Client: What are the starting sequences?

Consultant: The target, a prophage protein from Ralstonia or possibly one domain of it, is: MRLVTMEQWDAFSALMEEIHEAMGKMIPIVQGLAVLAANVDPMDPAQESIPINALRAGAEVKKQAEELMERFEVMARICTGEKRKPGESLMEFIERFGAMDEGEIHGAMARNGVRLVGRRK

The starting design, a minibinder of 91 residues, is: MSEKEEKRKELIRQIIHFGKDSADKFFKIYFSDEEIEEAKKLYDEFEENIDNKEKSIEILKKLLDIDKKKFKESGYDTELLDLLEKVLDNL

Computed backbone of the complex, before any changes:
Amino acid sequence: MRLVTMEQWDAFSALMEEIHEAMGKMIPIVQGLAVLAANVDPMDPAQESIPINALRAGAEVKKQAEELMERFEVMARICTGEKRKPGESLMEFIERFGAMDEGEIHGAMARNGVRLVGRRK
Amino acid sequence: MSEKEEKRKELIRQIIHFGKDSADKFFKIYFSDEEIEEAKKLYDEFEENIDNKEKSIEILKKLLDIDKKKFKESGYDTELLDLLEKVLDNL
Repeated sequence: MRLVTMEQWDAFSALMEEIHEAMGKMIPIVQGLAVLAANVDPMDPAQESIPINALRAGAEVKKQAEELMERFEVMARICTGEKRKPGESLMEFIERFGAMDEGEIHGAMARNGVRLVGRRK
Repeated sequence: MSEKEEKRKELIRQIIHFGKDSADKFFKIYFSDEEIEEAKKLYDEFEENIDNKEKSIEILKKLLDIDKKKFKESGYDTELLDLLEKVLDNL
């Protein structure tokens, strides 16, 4: 039986919300880069660096979103014992986990020998 | 084709790749496979029409409409997407 603290569980529970927020911000970033591509002349010396810097900034935000997804996989394994299935992508794993209700999550924890311990005080 | 034109074409390819890669990797949490494929087709159309400002703006508005509809259905704030649409309206 592996024990999980309430602090670990709270951090894990917050990750799904953080991933949704990060993905929600990625959508306007992608659209904004496309708008920029339509409207900036990179041949103009005053504008030459704008699309390059915007793409670089977008790539950094994308990298941070990818790191959140990787952290989710680690925390899900720690907190519930669940692992990616053979051939399952990381996004498919996150989706599958997000579709699980509380009973399904508790069932996975029980099957994997994981128990949440601790108090809210 | 000049070195600067090749650089511009490469930047556009990178932006389109960024959008399509993001859709494949992340947006499945919000969108169906059909919606993602529709968006990818619109990104291809945008790339094909990048030199036609009026047509490329029309394509970008279609992409924004897809995202705004999903955000409204999900109860999410559309403020940033509305801002981008206003930018397009003033071009």

Client: Where does it sit?

Consultant: Its four helices cover a largely helical, hydrophobic site, running from target His20 through Ile27 and Val30 to a loop at Pro42, and across to Leu55, Lys62 and Glu66. All structures and binding changes here are computed, and no measurement confirms them. Every substitution is in the binder and is judged against the current lead, initially the starting design.

Client: What do R8A and S22A do in round 1?

Consultant: They are predicted to be damaging, so neither is kept. Both sit in the binder's first helix. Ala8 still meets target Pro42, as arginine did, while Ala22 loses the serine's faint contact with target Lys62. Such small differences hardly explain the loss.

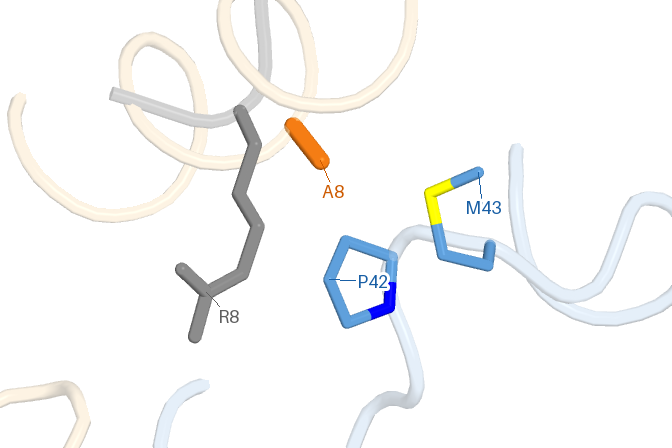
R8A beside target Pro42 and Met43, with the old side chain gray, the new one orange and target residues blue. The close-ups each come from a single predicted structure, whose polar contacts are dashed; the text follows the consensus of the predictions, so the two can differ.

Client: Round 2 is K25R with L63Y?

Consultant: The pair is predicted to be tolerated, without displacing the current lead. Binder Arg25 keeps the salt bridge to target Glu66 and no longer crowds the like charge of Lys62. In the third helix, Tyr63 rests against target Gln31, which leucine only grazed, and its backbone hydrogen-bonds to it. These tidier contacts bring no net benefit.

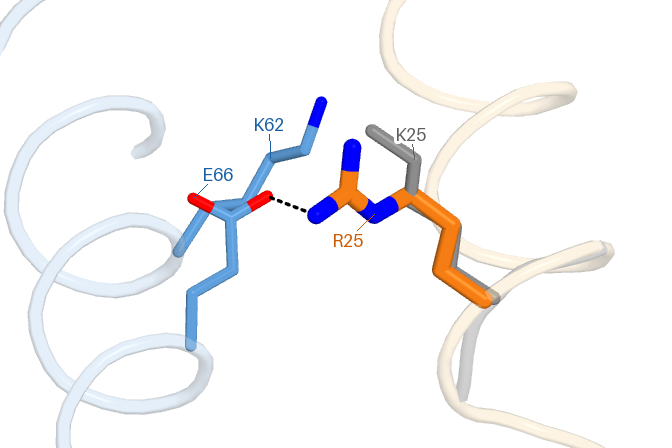
K25R with target Lys62 and Glu66.

Client: And Q14V with F27N?

Consultant: A large predicted loss, and the model cannot place the binder reliably. Binder Gln14 lay against target Leu55, and Phe27 against target Met26, Ile27 and Val30. Small, polar asparagine probably suits that greasy patch poorly, though valine may contribute.

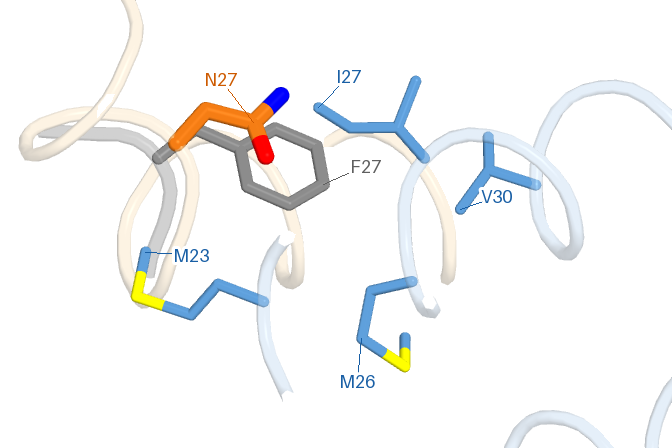
F27N with target Met26, Ile27 and Val30.

Client: What about R8E and D67T?

Consultant: They are expected to reduce affinity. Binder Glu8 still touches target Pro42. Thr67 keeps the aspartate's hydrogen bond to target Gln31 but leaves Ile27. Binder Phe27 also loses target Met26, and binder Tyr30 its bond to the target's Gly24 backbone, suggesting a looser central fit.

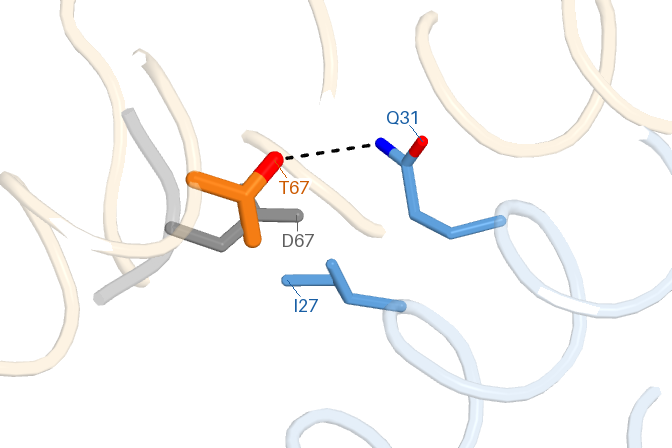
D67T with target Ile27 and Gln31.

Client: Round 5 brings F18R and D21T.

Consultant: That design is far less likely to bind, by the model, and has no dependable placement. Binder Phe18 filled a hollow lined by target Val30, Leu33, Leu55 and Ala59, while Asp21 paired with target Lys62. Burying a charge and removing a salt bridge could both be costly.

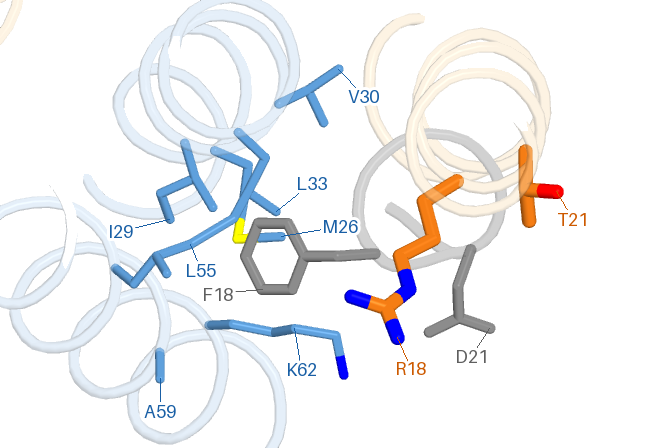
F18R and D21T with target Val30, Leu33, Leu55 and Lys62.

Client: How do L11Q and K25L fare?

Consultant: They are predicted to be severely damaging, leaving the binder's position uncertain. Binder Leu11 covered target Ile52, and Lys25 paired with target Glu66. A hydrophobic contact turns polar and a charged one turns hydrophobic, so either may be responsible.

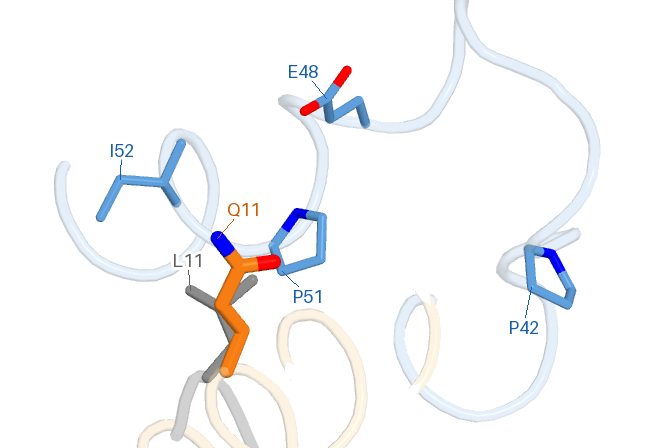
L11Q with target Pro51 and Ile52.

Client: And I15M with F26V?

Consultant: A predicted loss, with no trustworthy arrangement to inspect. Binder Ile15 touched target Leu33, and Phe26 spanned target Met23, Lys62, Glu66 and Met69. Valine is probably too short to cover that span, but methionine's share is unknown.

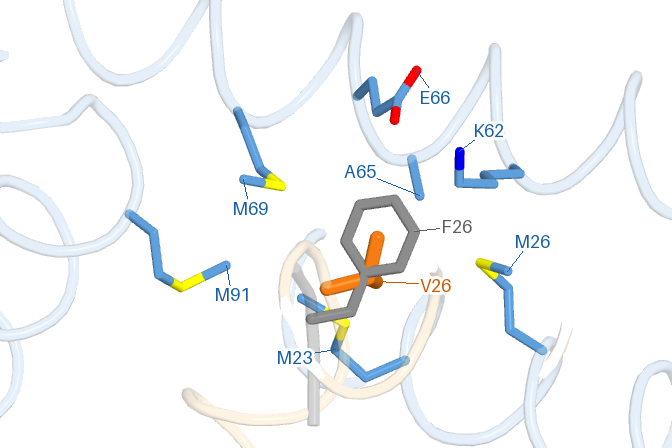
F26V with target Met23, Lys62, Glu66 and Met69.

Client: Round 8 pairs F18E with L64F.

Consultant: Affinity is expected to fall sharply, and the modelled complex becomes unreliable. Glutamate would put a charge into the hydrophobic hollow that held binder Phe18. Phe64 also adds bulk where leucine met target Gln31.

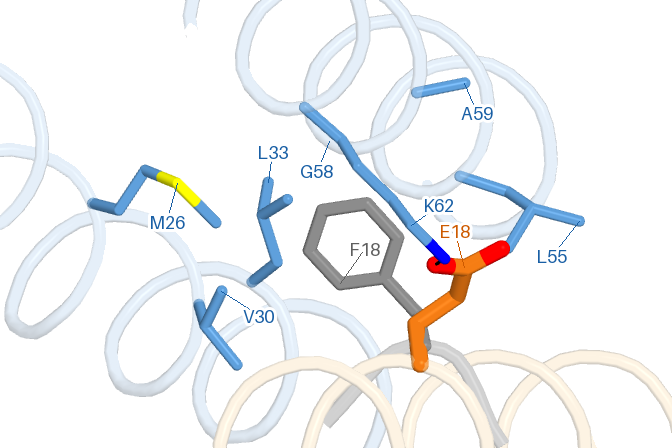
F18E with target Val30, Leu33, Leu55 and Lys62.

Client: What happens with F27L and L91V?

Consultant: The binder is much less likely to bind, by the model, which finds no convincing fit. Leucine stays hydrophobic but lacks the broad ring that covered target Met26, Ile27 and Val30, so shape may matter. Valine also shortens the binder's last residue, which touched target Asn39.

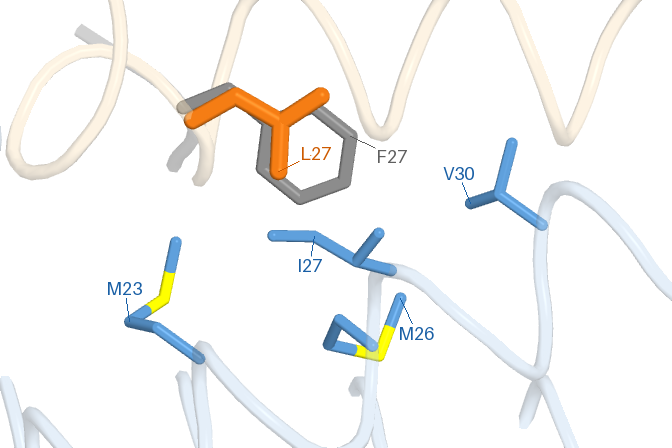
F27L with target Met26, Ile27 and Val30.

Client: And F18L with L84A?

Consultant: Another large predicted loss, with no settled placement. Leucine may underfill the hollow by target Leu33 and Leu55, while alanine trims the fourth-helix side chain that lay on target Gln31 and Gly32. Charged and aliphatic replacements for binder Phe18 have now fared badly, although always alongside another substitution.

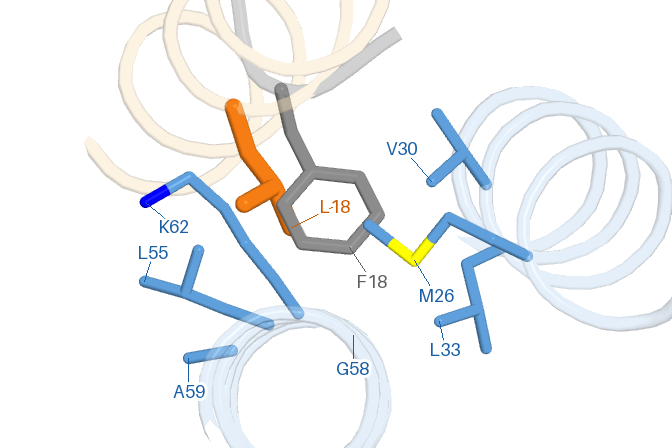
F18L with target Val30, Leu33, Leu55 and Ala59.

Client: Round 11 is F27I and F46S.

Consultant: These are predicted to be very damaging, and the binder's location is doubtful. Its Phe27 ring leaves the patch around target Ile27, and its second-helix Phe46 ring leaves target Ala34, Ala37 and Ala38. Losing so much hydrophobic cover is a plausible cause.

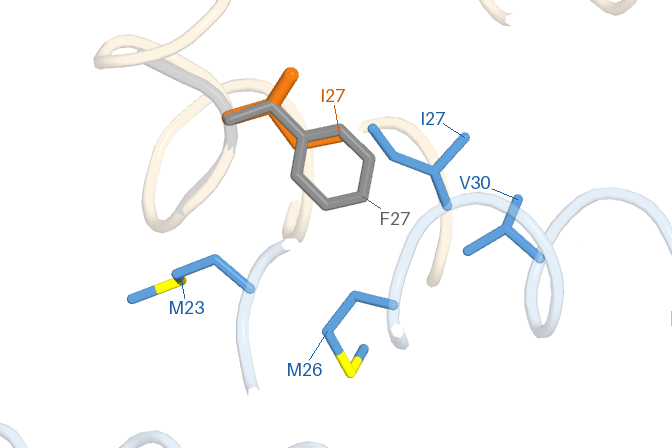
F27I with target Met26, Ile27 and Val30.

Client: What of K25H and K28I?

Consultant: They are expected to reduce affinity, and no reliable structure emerges. The binder's lysines lay by target Glu66 and Glu95. Mostly neutral histidine and hydrophobic isoleucine presumably complement those acids less well.

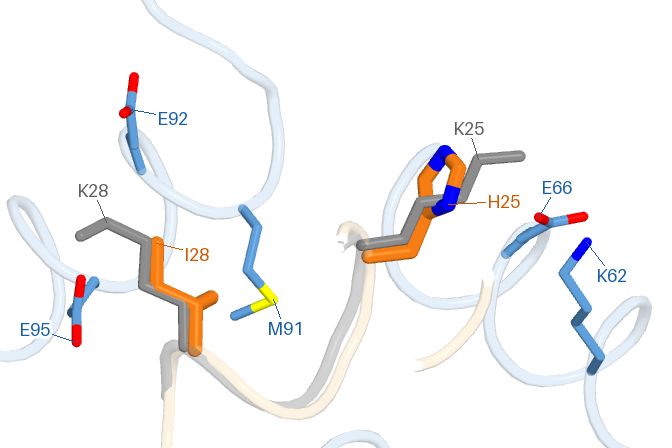
K25H and K28I with target Glu66, Glu92 and Glu95.

Client: And G19D with D21E?

Consultant: A large predicted loss, again without a credible placement. Binder Gly19 just brushed target Val30, so aspartate may force a charge into a tight hydrophobic space. Glu21 keeps its charge but lengthens the side chain that paired with target Lys62.

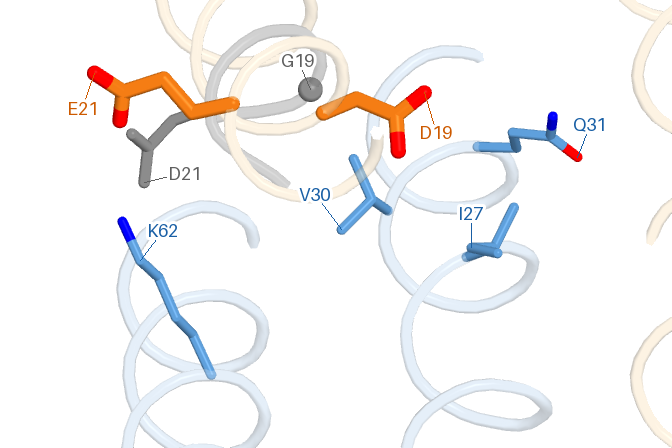
G19D and D21E with target Val30, Gln31 and Lys62.

Client: Round 14 combines K4R and R8H.

Consultant: They are expected to enhance affinity greatly, and this becomes the current lead. Binder Lys4 had no consistent contact, whereas Arg4 lies along target Pro42, Met43 and Pro45 and forms a salt bridge with Glu48. His8 retains target Pro42, while binder Phe46 and Leu60 shed some contacts. The new anchor at the start of the first helix is an attractive explanation, but neither substitution is isolated.

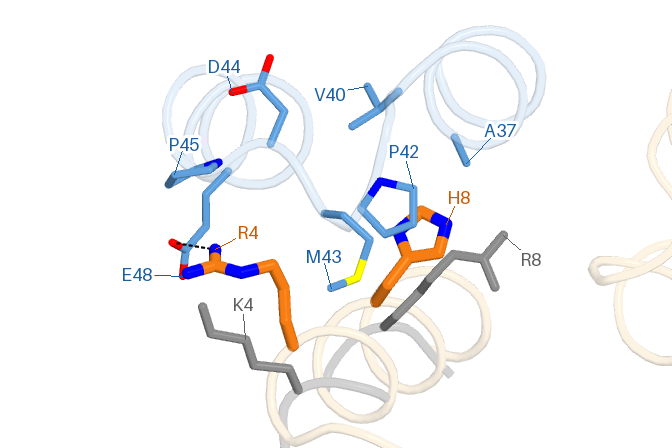
K4R and R8H with target Pro42, Met43, Pro45 and Glu48.

Client: What do Y76L and L84Q add?

Consultant: A predicted gain, and both join the current lead. Binder Gln84 keeps leucine's contacts with target Gln31, Gly32 and Val35, and its amide adds a hydrogen bond to the target's Pro28 backbone. Binder His8 also gains one to the target's Ala37 backbone. Position 76, in a binder loop, makes no steady contact before or after, so any effect there is probably indirect.

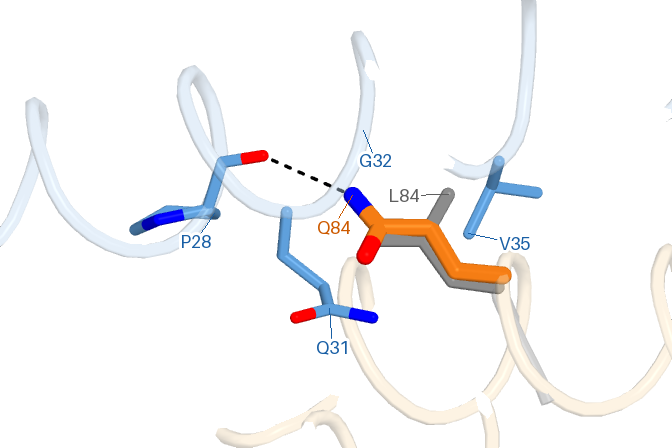
L84Q with target Pro28, Gln31, Gly32 and Val35.

Client: And F26Y with L63P?

Consultant: That pair is predicted to be damaging and is dropped. Binder Tyr26 keeps most of phenylalanine's contacts and hydrogen-bonds to target Glu66, but binder His8 loses its bond to target Ala37. Pro63, like leucine, only skims target Gln31. Proline lacks a backbone hydrogen-bond donor, so it may disturb the third helix.

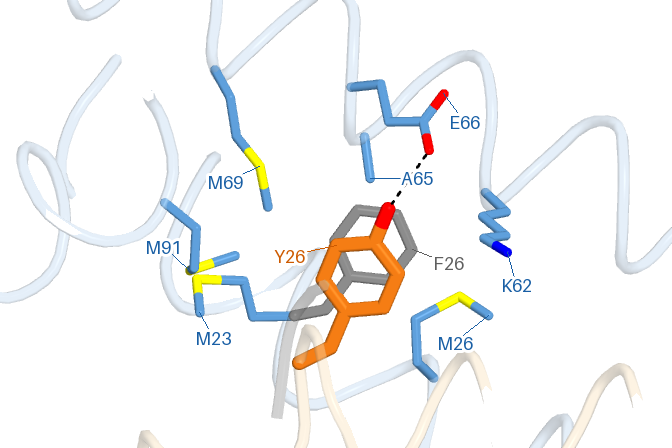
F26Y with target Met23, Lys62, Glu66 and Met69.

Client: Round 17 is S22G and L81D.

Consultant: Binding is far less likely, by the model, and the complex is poorly defined. Binder Ser22 lightly touched target Met26, Val30 and Lys62, while Leu81 lay on target Pro28 and Gln31. Glycine may loosen the first helix, and aspartate is a poor partner for a proline ring.

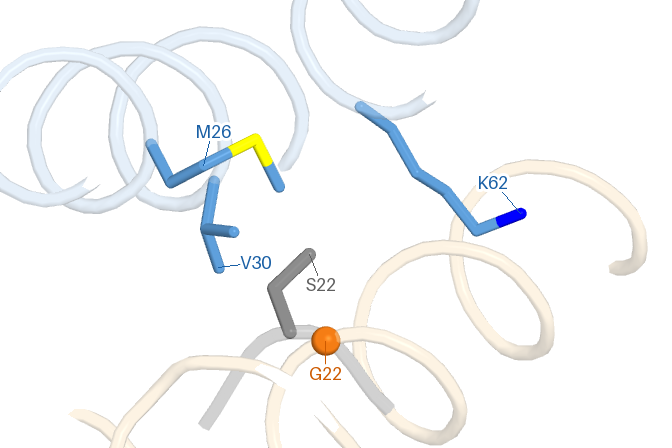
S22G with target Met26, Val30 and Lys62.

Client: What about G19S with F26Y?

Consultant: They are predicted to be advantageous and enter the current lead. Binder Ser19 grazes target Val30, as glycine did. Tyr26 bonds to target Glu66 and reaches Met91, while binder Lys25 loses its salt bridge to that glutamate. The contrast with round 16 casts suspicion on the proline, though serine may itself help by steadying the helix.

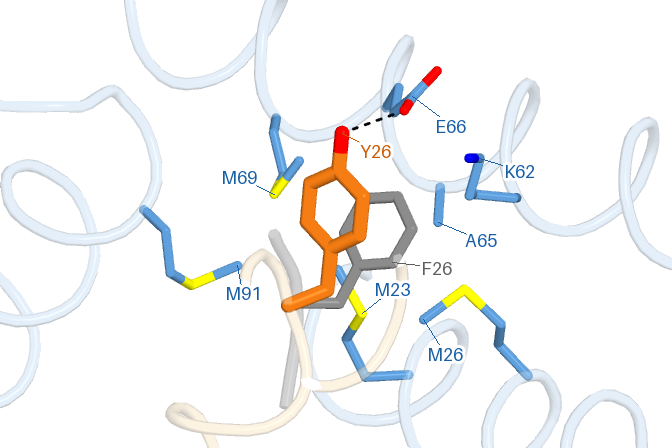
F26Y with target Met23, Glu66, Met69 and Met91.

Client: And I15M with Y43I?

Consultant: A large predicted loss, so the current lead stands. Binder Met15 keeps target Leu33 and Leu55 but trades Ala34 for Ala37 and Pro51. In the second helix, Ile43 cannot make tyrosine's hydrogen bond to target Gln31. Binder His8 also loses its bond to target Ala37, so the damage may spread along the interface.

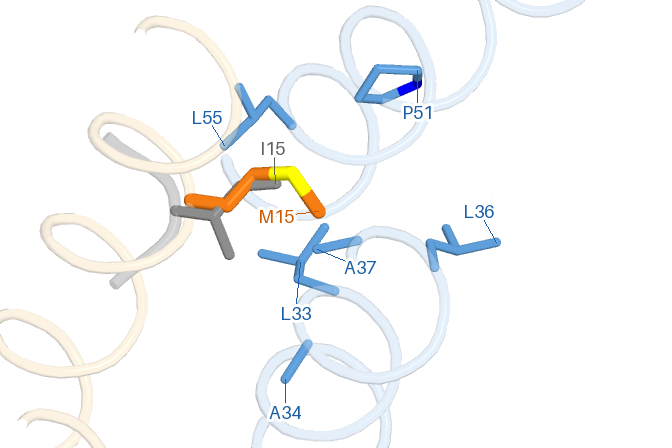
I15M with target Leu33, Ala34, Ala37 and Leu55.

Client: Which design is best overall?

Consultant: The one from round 18, carrying K4R, R8H, G19S, F26Y, Y76L and L84Q. It is predicted to bind far better than the start, with a confidently modelled interface: MSEREEKHKELIRQIIHFSKDSADKYFKIYFSDEEIEEAKKLYDEFEENIDNKEKSIEILKKLLDIDKKKFKESGLDTELLDLQEKVLDNL

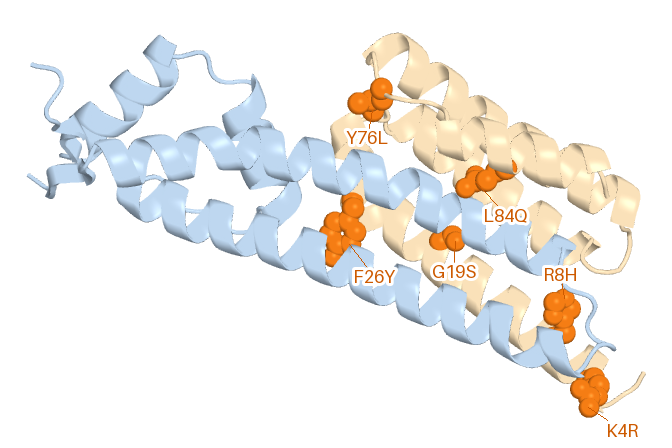
The final complex, with the target pale blue, the binder pale orange and side chains that differ from the start as orange spheres.

Client: So what does this target want?

Consultant: With the caution that substitutions always came in pairs, the predictions favor a hydrophobic center with well-placed polar groups around it. They favor binder Phe18 in the hollow by target Leu33 and Leu55, and binder Phe27 over target Met26, Ile27 and Val30, supported by the binder's hydrophobic Leu11, Ile15, Phe46 and Leu81.

Around these, they favor binder Arg4 pairing with target Glu48, binder Asp21 with target Lys62, and binder Lys28 with target Glu92 and Glu95. Binder His8 and Gln84 supply hydrogen bonds to the target backbone, while binder Tyr26 and Tyr43 bond to target Glu66 and Gln31.

They disfavor shrinking the central aromatic rings, putting charges at binder positions 18, 19 or 81, and introducing proline or glycine into the binder's helices.